# Design review: a nanobody against a bacterial nuclear transport factor 2 family protein

Target, a bacterial nuclear transport factor 2 family protein (possibly one domain of it): MMTEGEKLIIELFEKIKKQQWDDIDKFIHPAFQSVHQDGSRNKEEEITTLKGLHMGEYYLSDFKMTQEQSLMVVTYTVRAQELIDGKHTLTKPSQRLSVFVKSRGRWRWLAHANFIPIEEVK

Starting nanobody, numbered sequentially along the chain: EVQLVESGGGLVQPGGSLRLSCAASGYTDRILSTGWYRQAPGKGREFVAAINQFGKIRYADSVKGRFTISRDNSKNTVYLQMNSLRAEDTAVYYCAALLYGPDEYLYWGQGTQVTVSS

Computed backbone of the complex, before any changes:
């Protein structure tokens, strides 16, 4: 049986895949912040990068969630298909952390950390 | 695929200056961040500087105040102005680009040698 945290993450990825930007805007908290390899992002910056994303199918695993009152922390692993030079390539697994906050009956994406393996590419 | 071509390396005296260039081609509209790493003989590759699509700049502490990164979007080119060069700046300098994607990729150039020698 899917947990509420799993449902929230699947909802997020479906909105991204289907490019539902009005829905994504409502899903993201105004004070959103995230950390990526190139630095931190606010809400507007995160949406900008999501719009540039050309994600295909995705595969989620290793869900762990902790809920404390109106806060939910979800960690998980994702692999996704990307269109690179006209070819679909499945990414390596990467670990993610997301924080959601519930206000007036609605969960909103509050924070995110995107971790990727360090690799030497020549 | 993104191709990165570095230029501007060379031999320079201590206290001198060099300007490195990194020209990007191919898949350039997906570049999130471009920056520089360096590798001295017998050492690991270390971060030097980066600039992202929003104009946010990061420097390694060892180069702060001496190096300046900048970008010309019309040429898909990132520059590293290196002033007050020291012997310890001697290294191969690699351009690196971080691309959009669910699993953000880091692409590397072939490197350009910088040698600071009296």
């Amino acid at each position: 049986m899917m947990t509420e945290g799993e449902k929230l993450i699947i909802e997020l990825f479906e909105k991204i895949k289907k490019q539902q930007w009005d829905d994504i805007d409502k899903f993201i908290h105004p004070a959103f912040q995230s950390v990526h390899q190139d630095g931190s992002r606010n809400k507007e910056e995160e949406i900008t990068t999501l719009k540039g994303l050309h994600m295909g199918e995705y595969y989620l695993s290793d869900f762990k969630m902790t809920q404390e009152q109106s806060l939910m922390v979800v960690t998980y692993t994702v692999r996704a298909q990307e269109l690179i030079d006209g070819k679909h390539t499945l990414t390596k697994p990467s670990q993610r952390l997301s924080v959601f906050v519930k206000s007036r009956g609605r969960w909103r994406w509050l924070a995110h950390a995107n971790f990727i393996p360090i690799e030497e590419v020549k | 695929e993104v191709q990165l071509v570095e230029s501007g390396g060379g031999l320079v005296q201590p206290g001198g200056s060099l300007r490195l260039s990194c020209a990007a081609s191919g898949y350039t509209d997906r570049i999130l961040s471009t920056g520089w790493y360096r590798q001295a003989p017998g050492k690991g590759r270390e971060f030097v500087a980066a600039i992202n699509q929003f104009g946010k700049i990061r420097y390694a502490d060892s180069v702060k105040g001496r190096f300046t990164i900048s970008r010309d979007n019309s040429k898909n080119t990132v520059y590293l102005q290196m002033n007050s060069l020291r012997a310890e700046d001697t290294a191969v300098y690699y351009c690196a680009a971080l691309l959009y994607g669910p699993d953000e990729y880091l692409y590397w150039g072939q490197g350009t040698q910088v040698t600071v020698s009296s």

All structures and binding outcomes here are computed predictions rather than measurements.

Mutant 1 is L98E+D103P, both in CDR3. Leu98 rests against target Gln37 and Asp38, while Asp103 touches target Thr91 and hydrogen-bonds to Ser94 and the Lys92 backbone. The model says the pair weakens the interface, so it is dropped. No reliable bound structure emerges. Proline cannot reproduce aspartate's side-chain hydrogen bonds, but neither swap is isolated here.

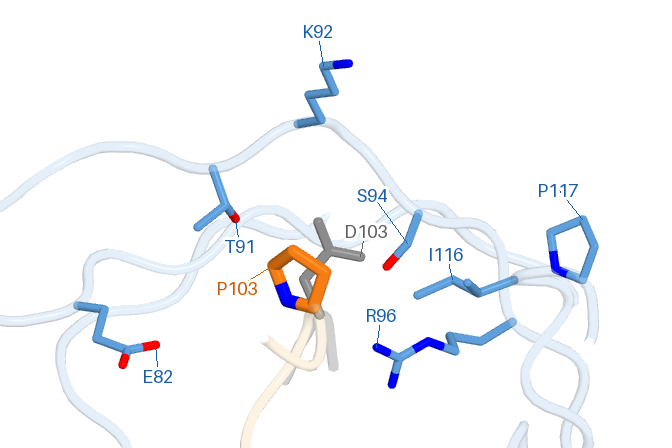
D103P near target Thr91, Lys92 and Ser94, with the old side chain gray, the new one orange and target residues blue. The close-ups each come from a single predicted structure, whose polar contacts are dashed; only those that persist from model to model count as bonds in the text.

Mutant 2 is F54L, in CDR2, where Phe54 lies on the target helix at Glu45, Thr48 and Thr49. This binder is predicted to underperform the parent sequence and is discarded. The model cannot place it confidently, perhaps because leucine covers less of the helix than a flat ring does.

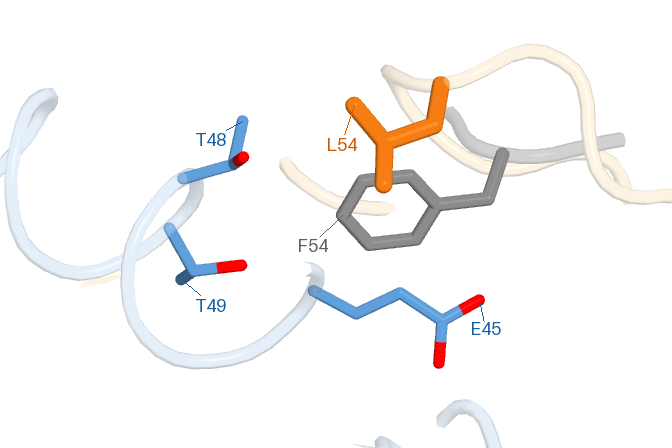
F54L beside target Glu45, Thr48 and Thr49.

Mutant 3 is D103N, replacing the aspartate that meets target Thr91, Lys92 and Ser94. Once it is introduced, the nanobody becomes a tighter binder in the model, and the swap is kept. Asn103 retains all these contacts, and binder Pro102 now reaches Thr91. The amide probably supplies the hydrogen bonds without the cost of partly burying a charge.

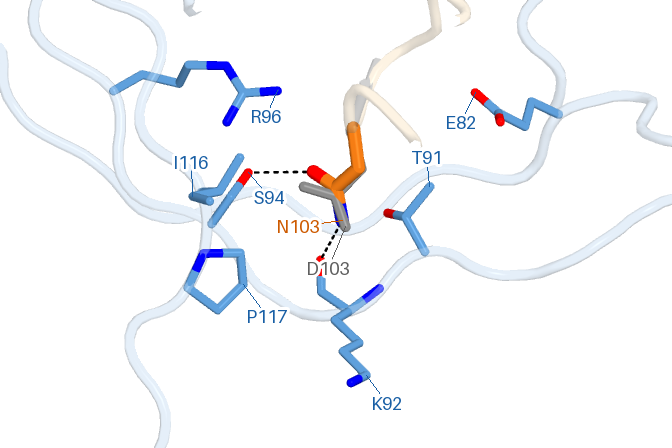
D103N near target Thr91, Lys92, Ser94 and Arg96.

Mutant 4 is P102A+L106Y, in CDR3. Pro102 touches target Leu53, Ala80, Glu82 and Thr91, with a backbone hydrogen bond to Arg96; Leu106 has no lasting contact. The pair is predicted to benefit binding, and both swaps carry forward. Ala102 packs less but adds backbone hydrogen bonds to target Glu82 and Ser94, while Tyr106 grazes Gln37. The backbone NH that proline lacks may help, though the swaps share the credit.

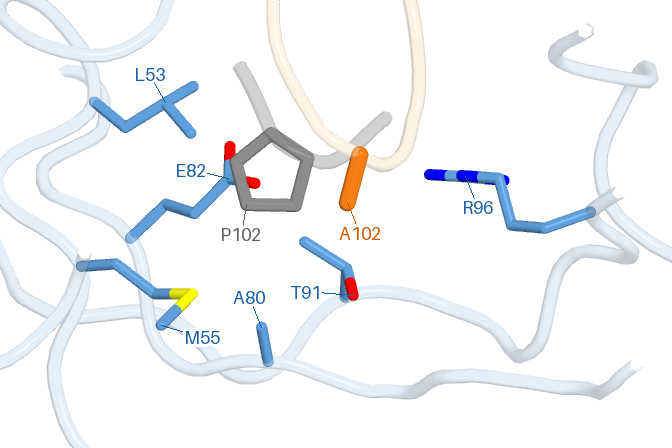
P102A among target Leu53, Ala80, Glu82, Thr91 and Arg96.

Mutant 5 is E104S, in CDR3. Glu104 hydrogen-bonds to target His36 and the Gln37 backbone and forms a salt bridge with Arg41, but sits near the like-charged Asp38. Should the binder carry serine, its predicted affinity holds about steady, so the parent sequence stays. Ser104 hydrogen-bonds to Gln37. Relief from repulsion may offset the lost salt bridge.

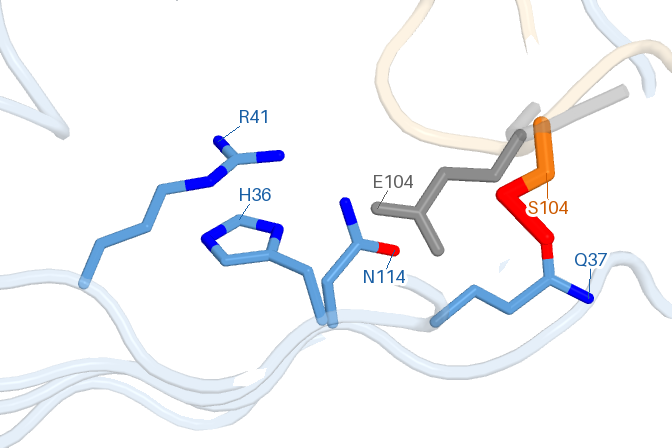
E104S near target His36, Gln37 and Arg41.

Mutant 6 is Y100S, removing a CDR3 ring that covers target Thr49, Gly52 and Leu53. The computed outcome is no real change in binding, and the swap is not adopted. Ser100 makes no persistent contact, while binder Lys56 gains a salt bridge with target Glu45. The ring appears dispensable, or shifts elsewhere compensate for it.

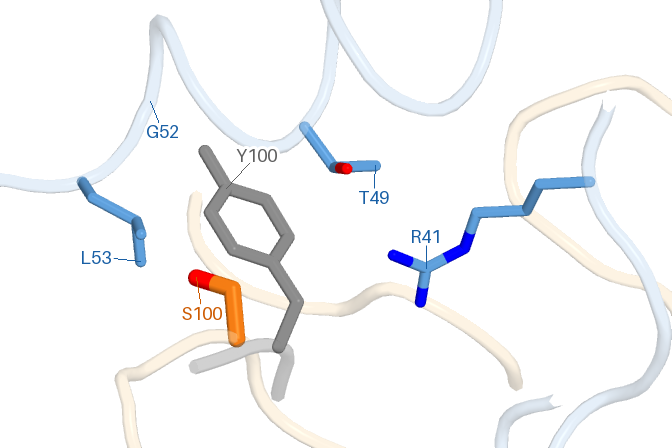
Y100S beside target Thr49, Gly52 and Leu53.

Mutant 7 is L32K, in CDR1, where Leu32 leans on target Asp38 and Arg41. The model says the interface is about as strong as before, and Leu32 stays. Lys32 loses that packing and sits near the positive Arg41. A flexible side chain at a site with both charges may have little to gain or lose.

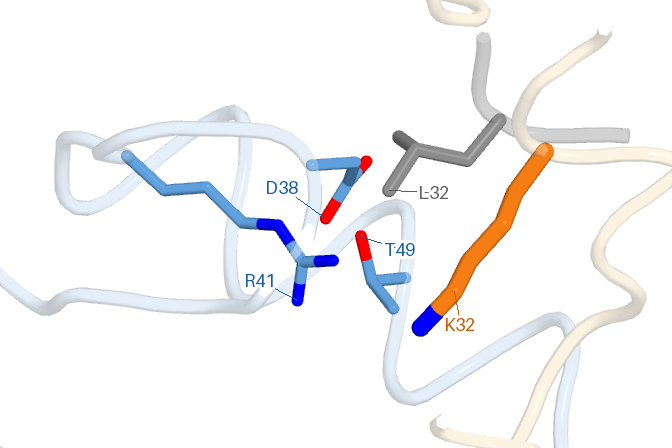
L32K near target Asp38 and Arg41.

Mutant 8 is L32N+A102D. Leu32 contacts target Asp38 and Arg41; Ala102 touches Thr91 and bonds through its backbone to Glu82, Ser94 and Arg96. This binder is expected to roughly match the parent sequence, which stands. Asn32 hydrogen-bonds to Asp38. Asp102 keeps the backbone bonds to Glu82 and Arg96 but brings a like charge near Glu82, so gains and losses may cancel.

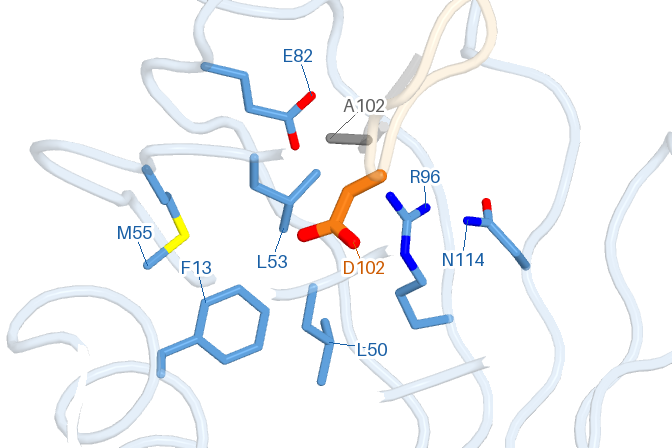
A102D near target Leu53, Met55, Glu82 and Arg96.

Mutant 9 is F54I, replacing the ring on target Glu45, Thr48 and Thr49. With this swap, the nanobody becomes a much weaker binder in the prediction, and Phe54 stays. No dependable pose is found. Isoleucine is hydrophobic, but its branched shape is probably a poor substitute for a broad aromatic face.

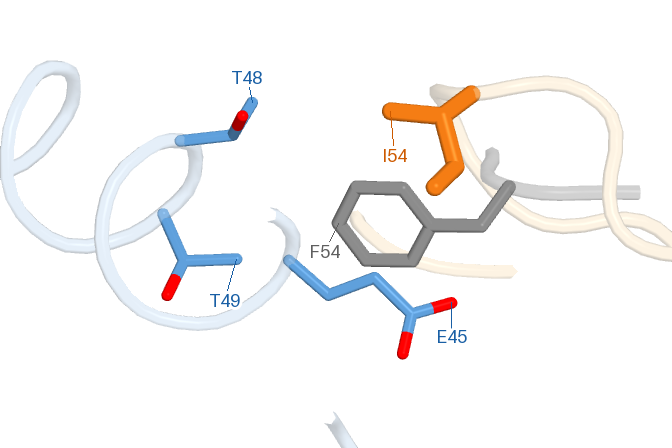
F54I beside target Glu45, Thr48 and Thr49.

Mutant 10 is A102V. Alanine packs against only Thr91 on the target, alongside its backbone bonds to Glu82, Ser94 and Arg96. The model rates the swap as beneficial for binding, and it enters the parent sequence. Val102 touches Met55, Ala80, Glu82 and Thr91 and keeps the bonds to Glu82 and Arg96. It likely fills the space better while retaining a backbone NH.

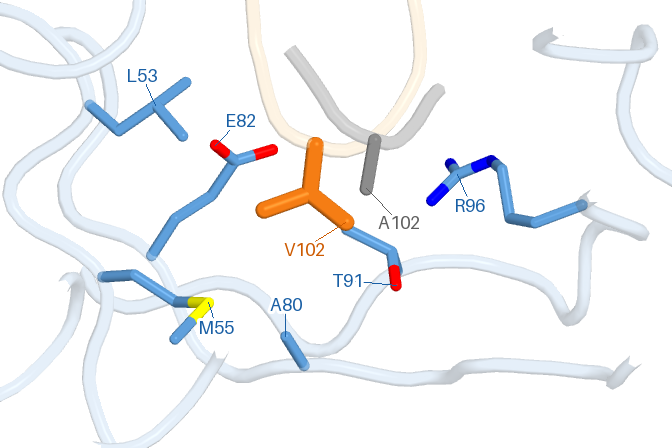
A102V among target Met55, Ala80, Glu82, Thr91 and Arg96.

Mutant 11 is L98E alone, changing the leucine against target Gln37 and Asp38. Predicted affinity stays about level, and the swap is not retained. Glu98 loses the packing and lies near the negative Asp38, but binder Asn52 and Arg58 gain contacts with that residue, possibly compensating. This tolerance points to D103P as the problem in mutant 1, although the parent sequence has since changed.

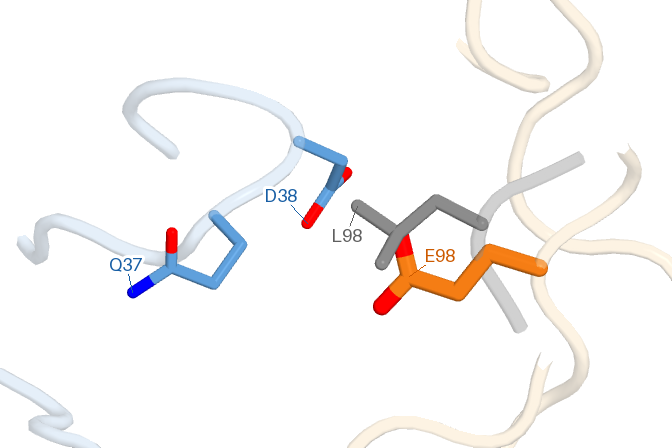
L98E beside target Gln37 and Asp38.

Mutant 12 is V102P. Valine touches target Met55, Ala80, Glu82 and Thr91, and its backbone bonds to Glu82 and Arg96. The modelled outcome is a large loss of binding, so Val102 stays. Proline packs against the same residues and keeps the Arg96 bond, but loses the one to Glu82. Its missing NH is the likely cause, perhaps together with a stiffer loop.

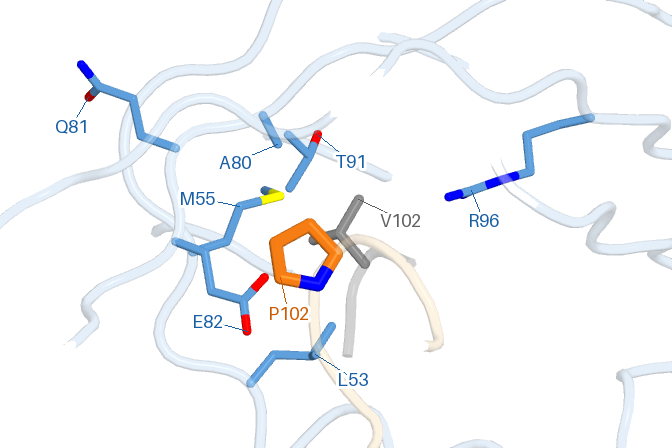
V102P among target Met55, Ala80, Glu82, Thr91 and Arg96.

Mutant 13 is Y100H, where tyrosine currently rests on target Thr49 and Gly52. The model says the swap leaves interface strength essentially intact, and it is not carried forward. His100 keeps those contacts, reaches Leu53 and hydrogen-bonds to the Thr49 backbone. Together with the serine result, this suggests a permissive site where an extra hydrogen bond earns little.

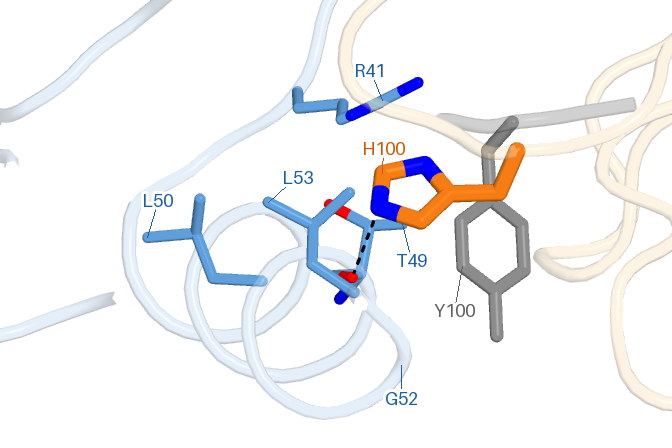
Y100H beside target Thr49, Gly52 and Leu53.

Mutant 14 is Y27E+G101N. Tyr27 in CDR1 contacts target Ile84 and Asp85, while Gly101 in CDR3 only brushes Leu53 and Glu82. The binder is predicted to perform about as well as the parent sequence, which is unchanged. Glu27 has no stable contact, whereas Asn101 packs against Glu82 and hydrogen-bonds to it. The effects may cancel, or both may be small.

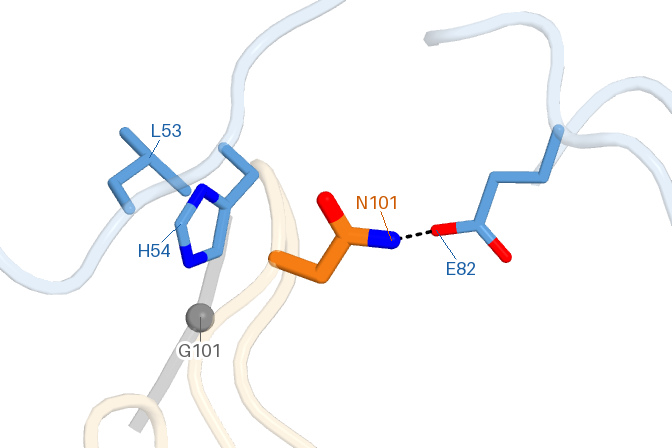
G101N near target Leu53, His54 and Glu82.

Mutant 15 is F54Y+L98R. Phe54 now spans target Arg41, Glu45, Thr48 and Thr49, and Leu98 meets Gln37 and Asp38. With both swaps, the nanobody becomes a far weaker binder in the model, and the pair is dropped. No convincing complex is predicted. The added hydroxyl or the long arginine may fit badly, but their effects cannot be separated.

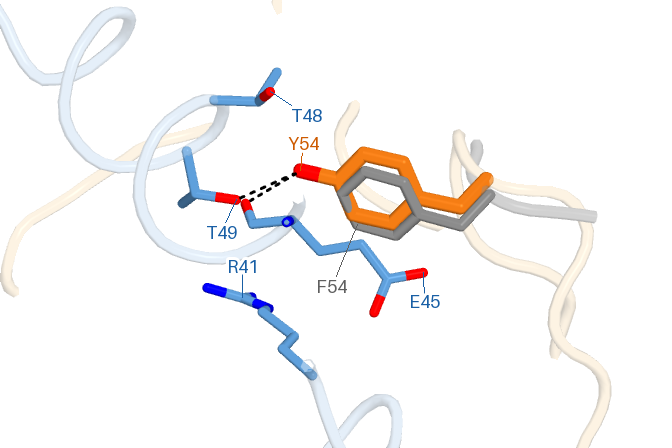
F54Y beside target Arg41, Glu45, Thr48 and Thr49.

Mutant 16 is F54L in the current parent sequence, whose ring covers target Arg41, Glu45, Thr48 and Thr49. The swap is predicted to be detrimental to binding and is discarded. Leu54 holds only Glu45, and binder Lys56 loses its salt bridge to that residue. The smaller footprint supports the idea that this helix needs a broad side chain.

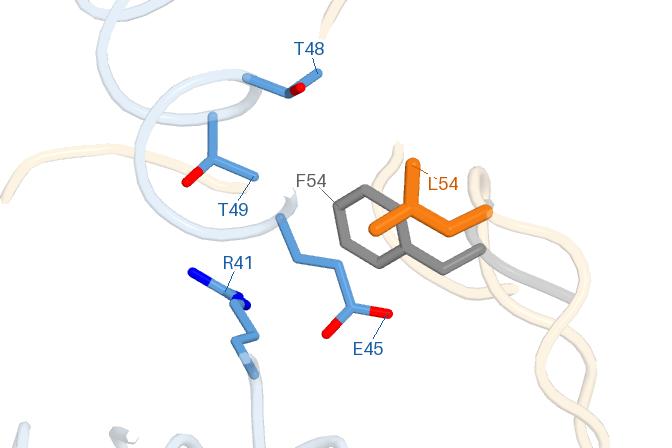
F54L beside target Arg41, Glu45, Thr48 and Thr49.

Mutant 17 is Q53I, at a CDR2 position with no consistent target contact. Should the binder carry isoleucine, its affinity is expected to rise, and the swap is kept. Ile53 also stays clear of the target, and the salt bridge from binder Lys56 to target Glu45 disappears. The contacts do not explain the gain.

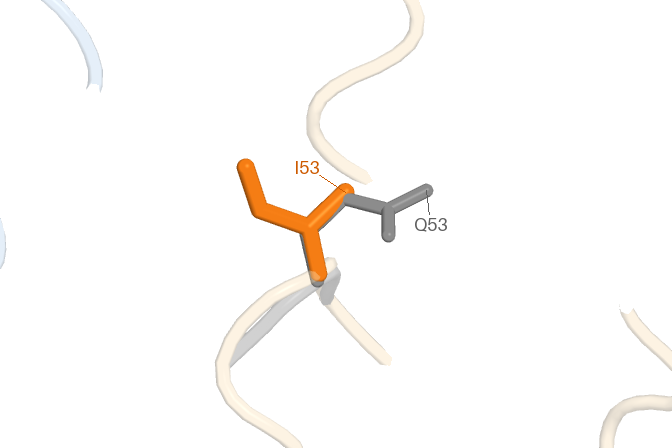
Q53I, with no target residue near enough to be drawn.

Mutant 18 is Y100L+Y105T, both in CDR3. Tyr100 lies on target Thr49 and Gly52, and Tyr105 on Pro117. The predicted outcome is a gain in binding, and both swaps carry forward. Leu100 covers Thr49, Gly52 and Leu53, while Thr105 makes no regular contact. Binder Arg30 shifts its salt bridge from target Glu82 to Asp85. Leucine may suit this largely nonpolar patch, but neither swap can be credited alone.

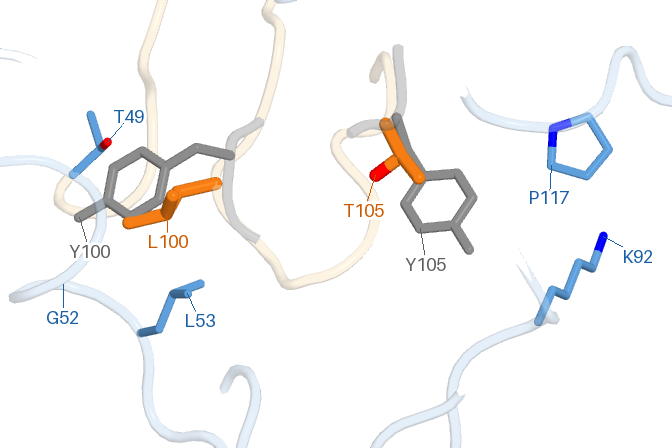
Y100L+Y105T near target Thr49, Gly52, Leu53, Lys92 and Pro117.

Mutant 19 is Y27D, replacing the tyrosine against target Asp85. The model says the interface remains about as strong, so the parent sequence stands. Asp27 has no sustained contact, and binder Arg30 loses its salt bridge with Asp85. As in mutant 14, these CDR1 contacts appear to contribute little.

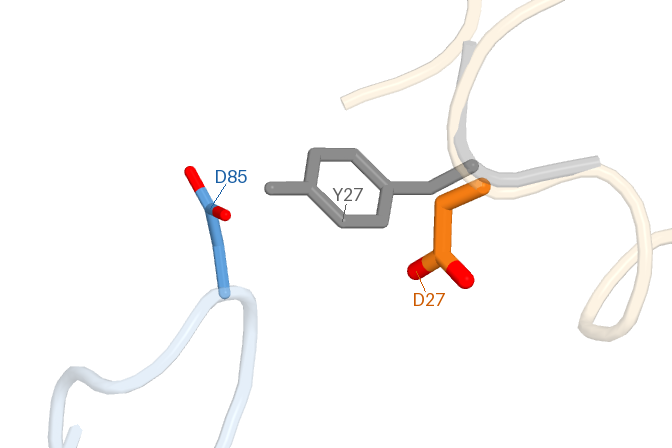
Y27D beside target Asp85.

The best design is mutant 18, carrying Q53I+Y100L+P102V+D103N+Y105T+L106Y. It has a confidently modelled interface and is predicted to bind far better than the starting nanobody.

Final sequence: EVQLVESGGGLVQPGGSLRLSCAASGYTDRILSTGWYRQAPGKGREFVAAINIFGKIRYADSVKGRFTISRDNSKNTVYLQMNSLRAEDTAVYYCAALLLGVNETYYWGQGTQVTVSS

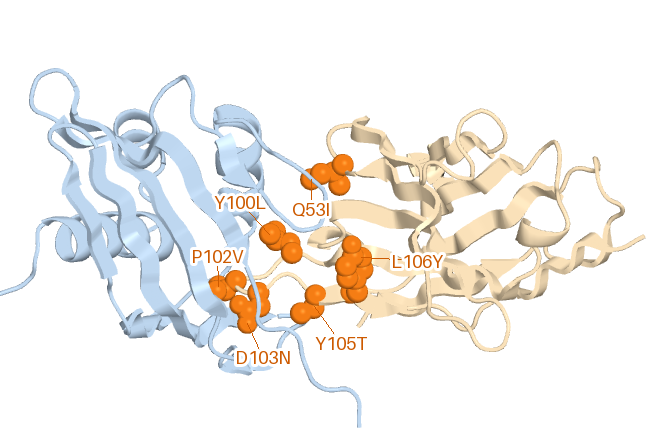
The whole final complex, with the target pale blue, the binder pale orange and side chains that differ from the start as orange spheres.

Against this target, the predictions favor an interface built on binder positions 54, 102 and 103. Position 54 wants phenylalanine across target Arg41, Glu45, Thr48 and Thr49. Position 102 wants a compact hydrophobic side chain, best valine among those tried, packing on target Met55, Ala80 and Thr91 while its backbone bonds to Glu82 and Arg96. Position 103 favors neutral asparagine over aspartate for hydrogen bonding to target Ser94, Arg96 and the Lys92 backbone.

The predictions also favor Ile53 in the binder, for unclear reasons, and Leu100 with Thr105 as a pair. Tyr106 is retained without independent support. Binder positions 27, 32, 98, 100 and 104 each tolerate polar or charged replacements, with no predicted gain. The swaps to avoid are leucine or isoleucine at 54, proline at 102 and probably at 103, and the combination F54Y+L98R.